Mutating a minibinder against an Actinomycetes thioesterase

The target is a thioesterase from Actinomycetes.

Target sequence: MDAYGHVNNVVYLRYLEEARVDMLFVHAPTQGASRLAEGVVVAKHEIEYLKPLRFRPEPIRVETWVTRVENASFRLAYEVRDPDVVYARAASVMVPYDLVENRPRRLLPEERKVLETFLEAA

Starting binder sequence: MTEKEIFEILEKLFNENEDLKLAQAIIMFSKSISVLIPEELSDEAMNKVVEELKKYPVKHRVYKI

Co-folded model of the target and the binder:
Amino acid sequence: MDAYGHVNNVVYLRYLEEARVDMLFVHAPTQGASRLAEGVVVAKHEIEYLKPLRFRPEPIRVETWVTRVENASFRLAYEVRDPDVVYARAASVMVPYDLVENRPRRLLPEERKVLETFLEAA
Amino acid sequence: MTEKEIFEILEKLFNENEDLKLAQAIIMFSKSISVLIPEELSDEAMNKVVEELKKYPVKHRVYKI
Repeated sequence: MDAYGHVNNVVYLRYLEEARVDMLFVHAPTQGASRLAEGVVVAKHEIEYLKPLRFRPEPIRVETWVTRVENASFRLAYEVRDPDVVYARAASVMVPYDLVENRPRRLLPEERKVLETFLEAA
Repeated sequence: MTEKEIFEILEKLFNENEDLKLAQAIIMFSKSISVLIPEELSDEAMNKVVEELKKYPVKHRVYKI
């Protein structure tokens, strides 16, 4: 908790998670959402804290898009922002996971197709 | 529902409710919203957000942290 009303680094990671859930659970097709949503591991996060952000009544924007789709991973980018200000930029490397075999797996063709609908040039 | 309408609803809700201090709404590019509620806040504070957002055709999650 931030006793001084500022969003601390742990809270930023929660914002990123909510945006990721929105992409994978809310907007992905059911077939892609059922496997990616329940079987994806975050292999790496990078985050840059550019400007301080306070808790506030108005919503804060969290933008998320795909920057790369590989055979057994995909990469996300994020911005926590207002229209004219970026408070944080982040990136994640995501790895699909096989819950039955308990190990990393390749993306299925349908999962790749869904991820590519979110693809934007870096 | 437009992003402006979503902002107005959430900003009014938070301004009118002192018990939502340190809670935070976020809006994704898709216009879905998440409201993050500190565990220190009461279940009644969380329920205010849940009940208000039910009134609108907006995808949302309300989440304790």

Structures and outcomes here are computed rather than measured, with each effect on binding judged from how a model rates the interface.

The first mutant combines L22G and A23W in a binder loop, and is predicted to diminish binding sharply. L22 rests against target M1 and F55, whereas glycine only grazes M1. The new tryptophan offers little in return, just brushing target P57, and binder F7 and E11 lose contacts too. The starting sequence remains the working design.

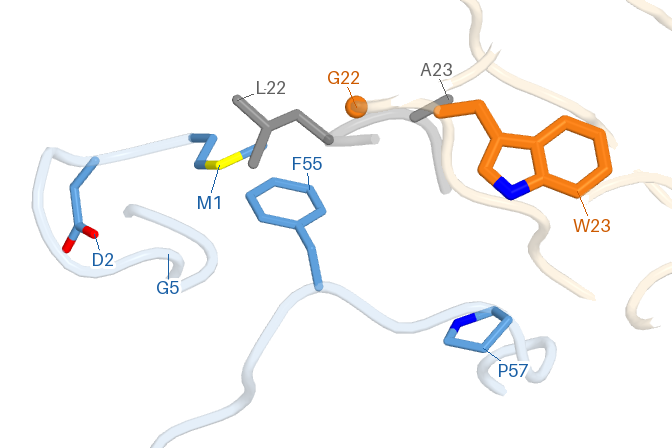
L22G and A23W near target M1, F55 and P57, with old side chains gray, new ones orange and target residues blue. In every panel, a dashed line is a polar contact in that particular model; the discussion ignores those that don't recur across predictions.

Q24K with L36T is predicted to destabilize the complex greatly. Binder Q24 hydrogen-bonds to the backbone of target R56 and E58, while L36 lies against target R14, Y15 and E18. Lysine cannot both donate and accept hydrogen bonds as an amide does, and threonine is shorter than leucine. Either could matter, but the mutant has no reliable pose to inspect.

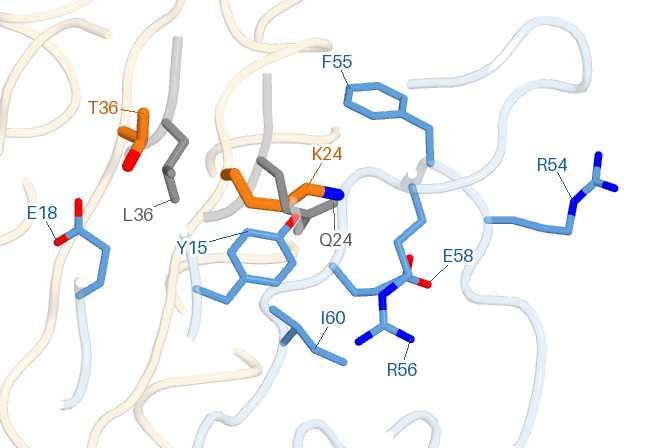
Q24K and L36T with target Y15, E18, F55, R56 and E58.

F14Y alone is predicted to diminish binding severely. In the binder's helix, F14 touches target P57. The added hydroxyl may be unwelcome at this nonpolar contact, though the mutant's placement is too uncertain to tell.

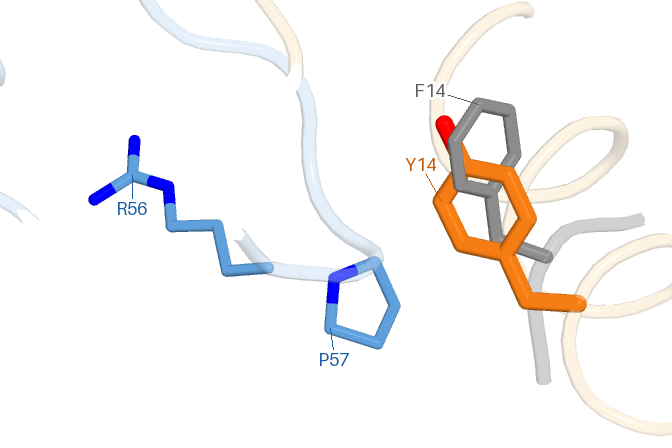
F14Y, overlaid on the working design's pose, beside target R56 and P57.

A large predicted destabilization follows E11H. Binder E11 sits near target E58, so removing its negative charge might seem helpful, and histidine still touches target P57 and E58. However, binder F7, Q24 and R61 each lose a packing contact, which may outweigh any relief of repulsion.

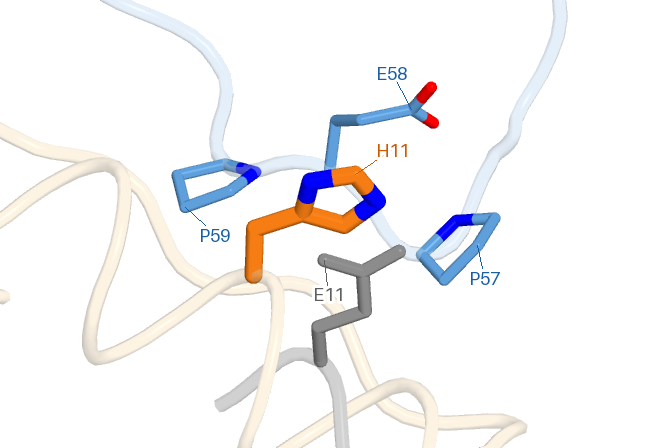
E11H next to target P57, E58 and P59.

I65W is predicted to diminish binding by a wide margin. The binder's C-terminal isoleucine leans on target R14. An indole may be too bulky there, but no dependable model of the complex emerges to show it.

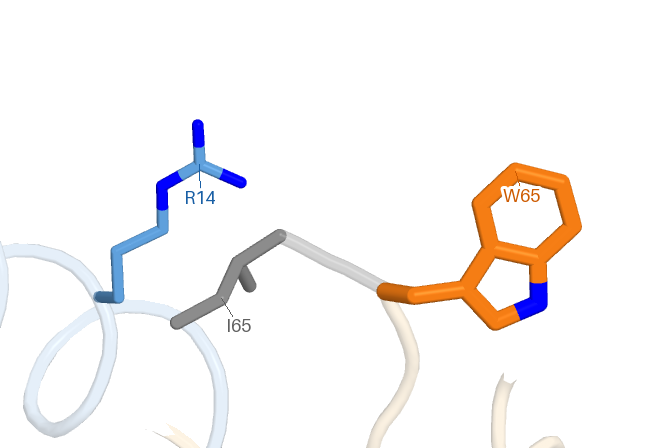
I65W, placed on the working design's pose, with target R14.

Together, Q24A and A25F are predicted to destabilize the complex heavily. Alanine cannot make the side-chain hydrogen bonds of Q24. Binder A25 sits against target P59 and pairs its backbone with target I60, so a ring there might crowd the strand pairing. The pose is unresolved, and neither mutation can be singled out.

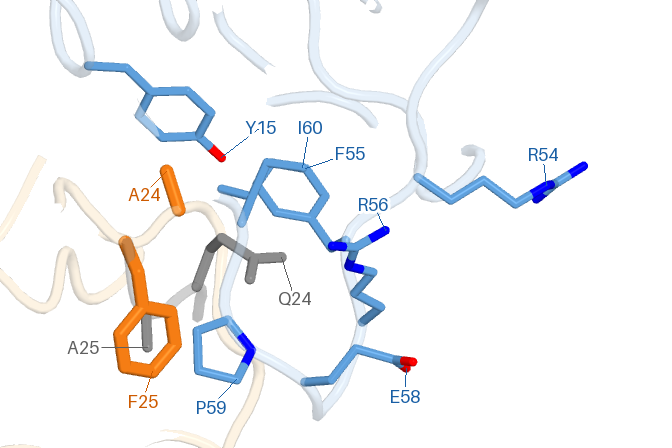
Q24A and A25F, overlaid on the working design's pose, near target F55, P59 and I60.

With Q24Y, predicted binding is greatly diminished. The binder can no longer be placed with confidence. A rigid aromatic ring probably cannot reproduce the way glutamine fits against target F55 and I60 while reaching the backbone of the target's loop.

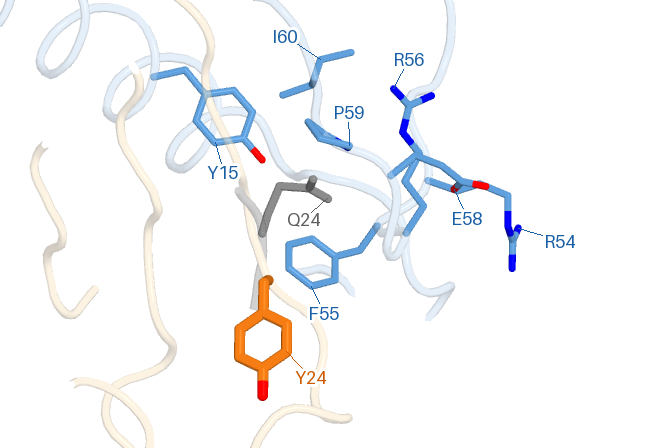
Q24Y among target Y15, F55, R56, E58 and I60.

E11H returns alongside L36G, and the pair is predicted to destabilize the complex severely. Glycine removes the binder side chain that covers target R14, Y15 and E18, and no trustworthy pose remains. Since E11H is already costly alone, the glycine's share is unknown.

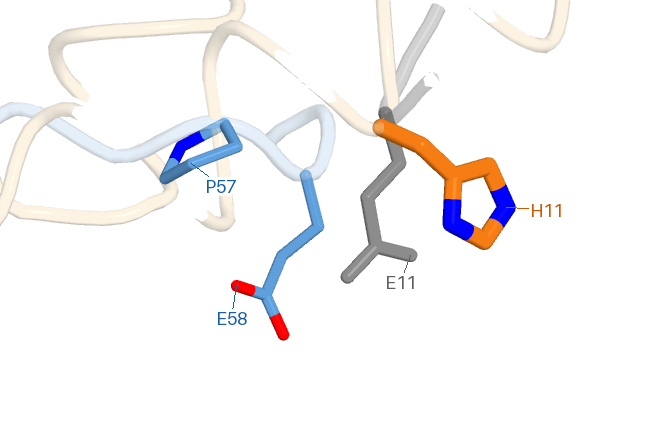
E11H, laid onto the working design's pose, by target P57 and E58.

The S30Q and I65F mutant is predicted to diminish binding steeply. Binder S30 hydrogen-bonds to target D22 and H27, and the longer glutamine may overshoot them. Phenylalanine again puts a ring where isoleucine meets target R14. Without a settled pose, both explanations are guesses.

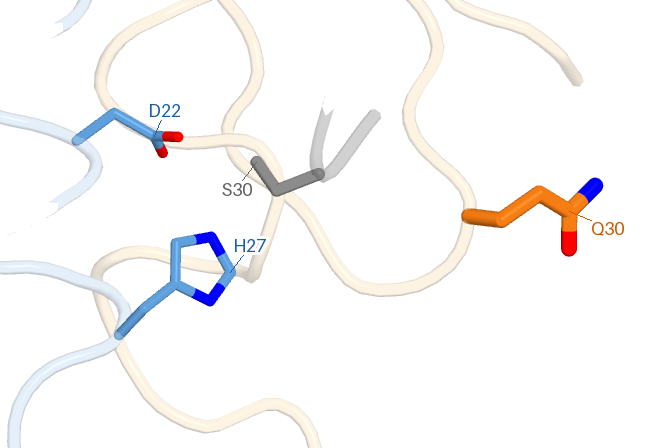
S30Q, superimposed on the working design's pose, with target D22 and H27.

L36Y is predicted to destabilize the complex strongly. Leucine fits against the target helix carrying R14, Y15 and E18, and the longer, flatter tyrosine may not fit that space. Its own contacts cannot be assigned reliably.

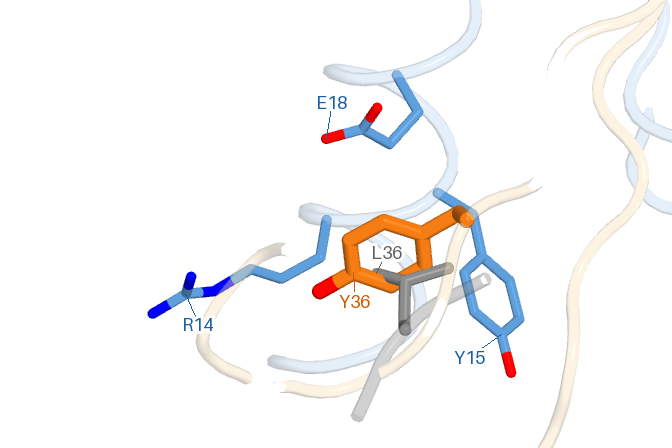
L36Y facing target R14, Y15 and E18.

L22W is predicted to boost binding. Tryptophan keeps the contacts with target M1 and F55 and also reaches G5, so its broad ring plausibly covers these target loops more fully. Elsewhere, binder Y63 gains a hydrogen bond to target E18, while binder Q24 loses touch with target Y15. This mutant becomes the working design.

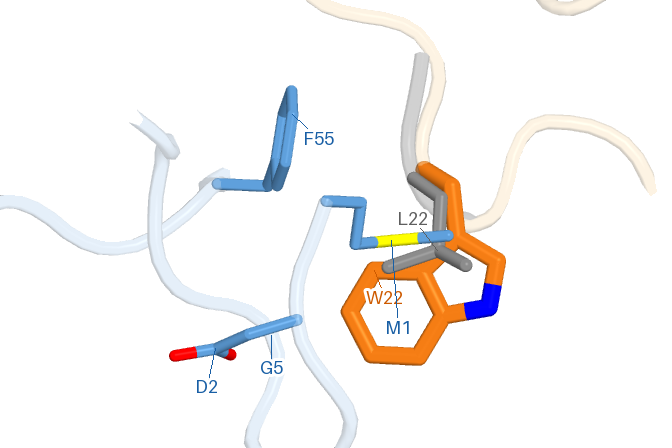
L22W beside target M1, D2, G5 and F55.

Adding Q24W and S34H is predicted to diminish binding drastically. The mutations remove both the amide that bonds to the target loop and the serine hydroxyl that bonds to target E18. The larger rings may also crowd the interface, but the docking is too uncertain to say.

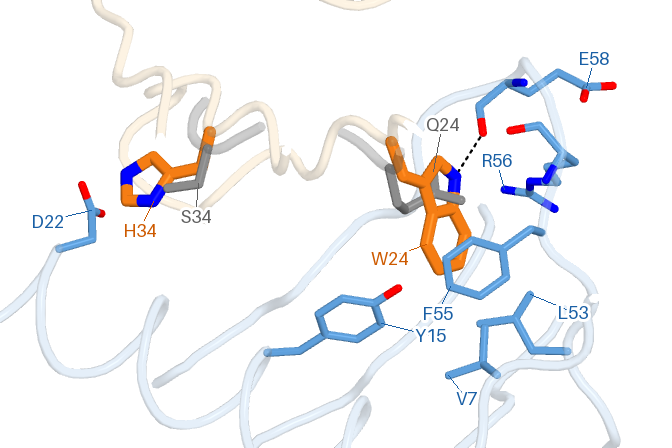
Q24W and S34H with target Y15, D22, F55 and R56.

For E11M with W22F, the prediction is a much less stable complex. Methionine removes the charge near target E58, and phenylalanine offers less surface than tryptophan to target M1, G5 and F55. No credible pose is available to separate these effects.

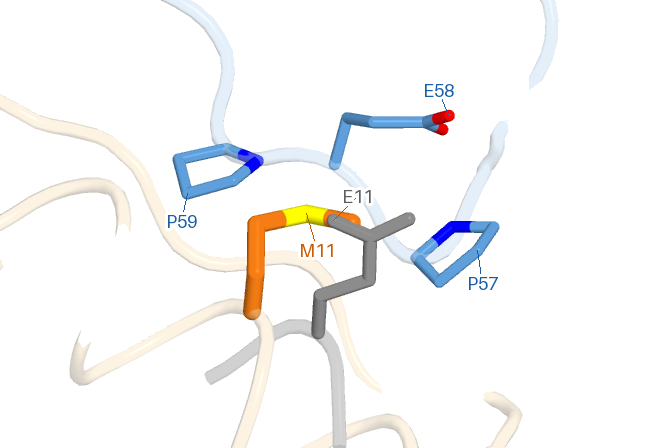
E11M near target P57, E58 and P59.

L10F with F29V is predicted to stabilize the complex. Binder position 10 still meets target P59, now with an aromatic ring, often a good partner for proline. Position 29 trades contact with target F118 for target E63. Binder F7 also picks up target E58, and binder L36 picks up target R14. Neither mutation is isolated, and both join W22 in the working design.

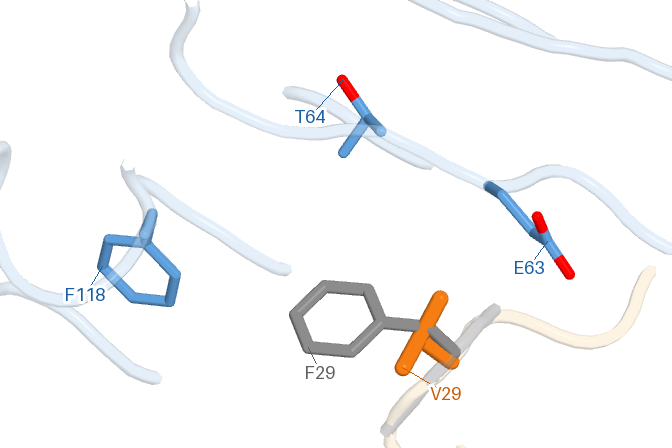
F29V with target E63, T64 and F118.

Predicted binding diminishes greatly with F7N and I27S. Binder F7 and I27 both lie against target P59 and R61, and their smaller, polar replacements give up that packing. S27 keeps the backbone hydrogen bonds to target I60 and V62, which suggests that strand pairing needs nonpolar cover as well.

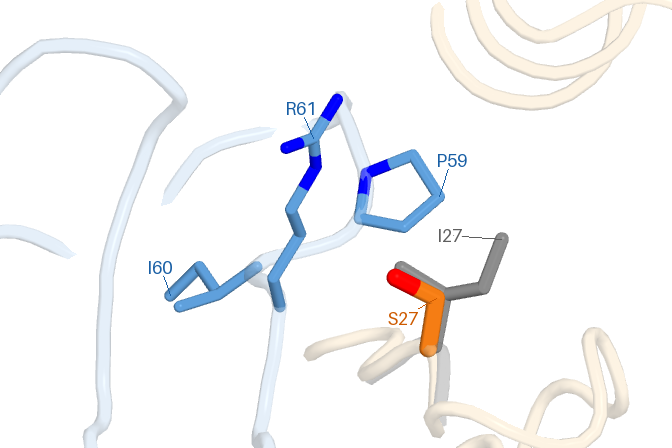
I27S alongside target P59, I60 and R61.

The combination of S34T and Y63E is predicted to boost binding. The local contacts do not explain it: T34 touches target E18 without serine's hydrogen bond, and binder E63 only skims target R14 and E18. The benefit may come from the binder's tail, where the K64 backbone now hydrogen-bonds to target R14 and I65 reaches target V11. Binder S30 meanwhile lets go of target H27. Both mutations enter the working design.

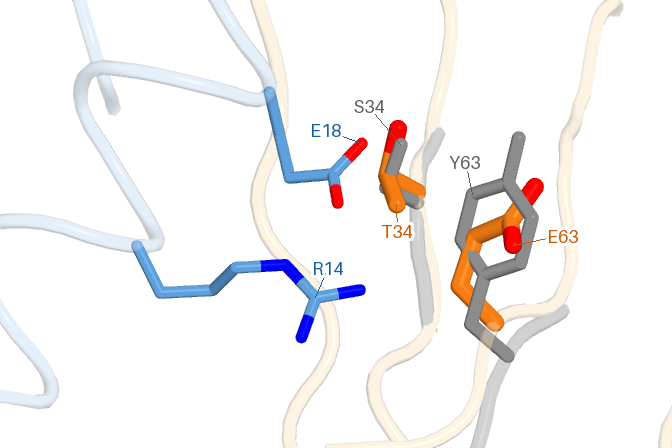
S34T and Y63E near target R14 and E18.

Q24Y, now paired with R61H, is predicted to destabilize the complex sharply. Tyrosine shifts to target V7, V11 and Y15, abandoning the hydrogen bonds to the loop. Histidine loses the salt bridge from binder R61 to target E18, along with the contact to target V21. A new salt bridge from binder E63 to target R14 apparently cannot compensate.

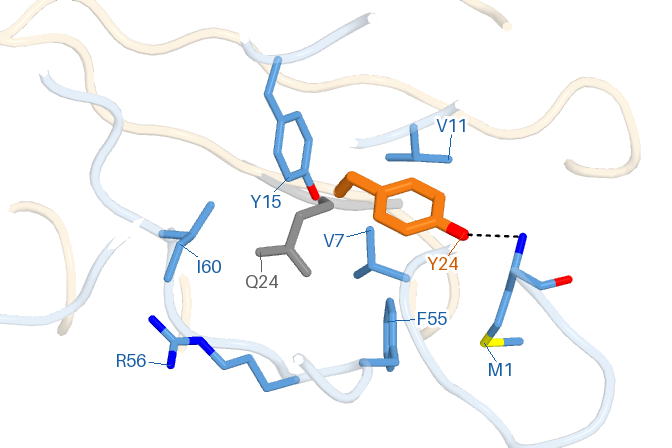
Q24Y among target V7, V11, Y15, F55 and I60.

I26G with I27V is predicted to diminish binding severely. Binder I26 nestles against target Y15, E18 and V62, where glycine offers only a backbone hydrogen bond to Y15. Valine preserves the strand pairing but no longer reaches target R61. Lost side-chain packing is the likely cost.

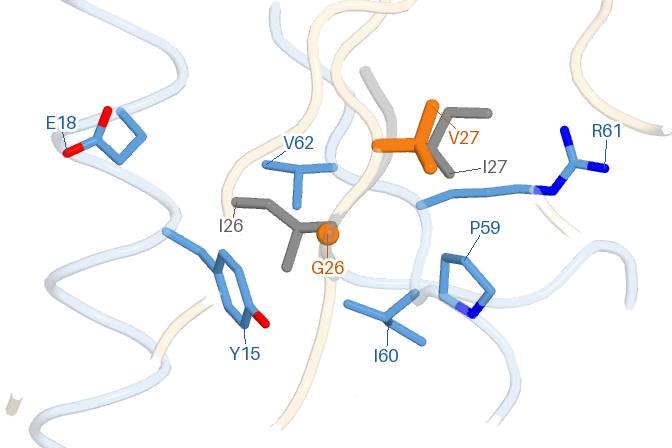
I26G and I27V with target Y15, E18, P59, R61 and V62.

F10G with I27M is predicted to leave the complex far less stable. Binder F10 and I27 both press on target P59, but glycine hardly reaches it, and methionine keeps only the strand pairing and the contact with target R61. Uncovering the proline may be responsible, and glycine may also loosen the binder's helix. The working design is unchanged.

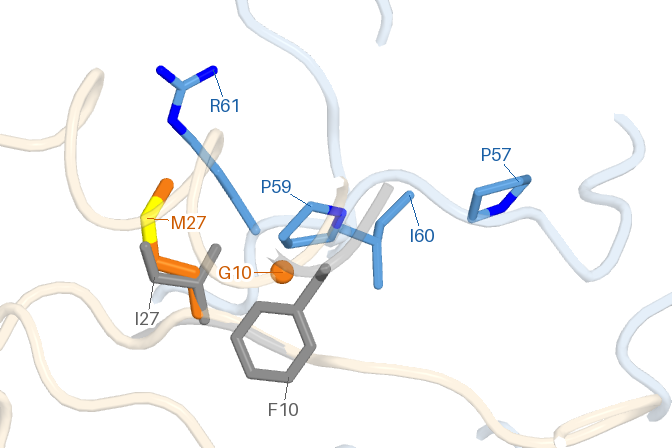
F10G and I27M near target P57, P59, I60 and R61.

The best design overall carries L10F, L22W, F29V, S34T and Y63E. It is predicted to bind far better than the starting binder, with a confidently modelled interface.

Final binder sequence: MTEKEIFEIFEKLFNENEDLKWAQAIIMVSKSITVLIPEELSDEAMNKVVEELKKYPVKHRVEKI

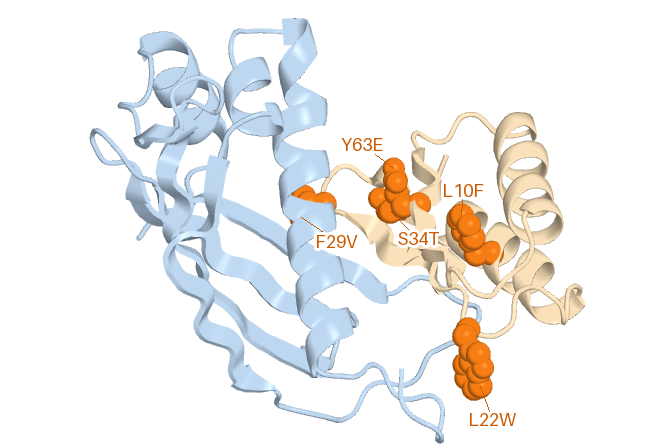
The whole final complex, with the target pale blue, the binder pale orange and side chains that differ from the start as orange spheres.

Against this target, the predictions favor a binder strand whose A25 and I27 pair with the backbone of target I60 and V62, surrounded by nonpolar side chains. Binder F7, F10, F14 and I27 cover the target's P57 to R61 stretch, while binder I26, M28 and L36 meet the target helix. Tryptophan is preferred at binder position 22, against target M1, G5 and F55, and is the only gain traced to a single mutation.

The favored polar contacts run from binder Q24 to the backbone of target R56 and E58, from binder S30 and S32 to target D22, and from binder R61 to target E18. The binder's tail lies along target V11 and R14. Binder F10 with V29, and T34 with E63, are supported only as pairs.

The predictions argue against replacing binder Q24, putting aromatic rings at 36 or 65, or adding a hydroxyl at 14. Mutants that swap large nonpolar interface residues for glycine or small polar ones also fare poorly, although those changes always come with a second mutation. Even binder E11 seems best kept despite its closeness to target E58, since every mutant that replaces it is predicted to diminish binding greatly.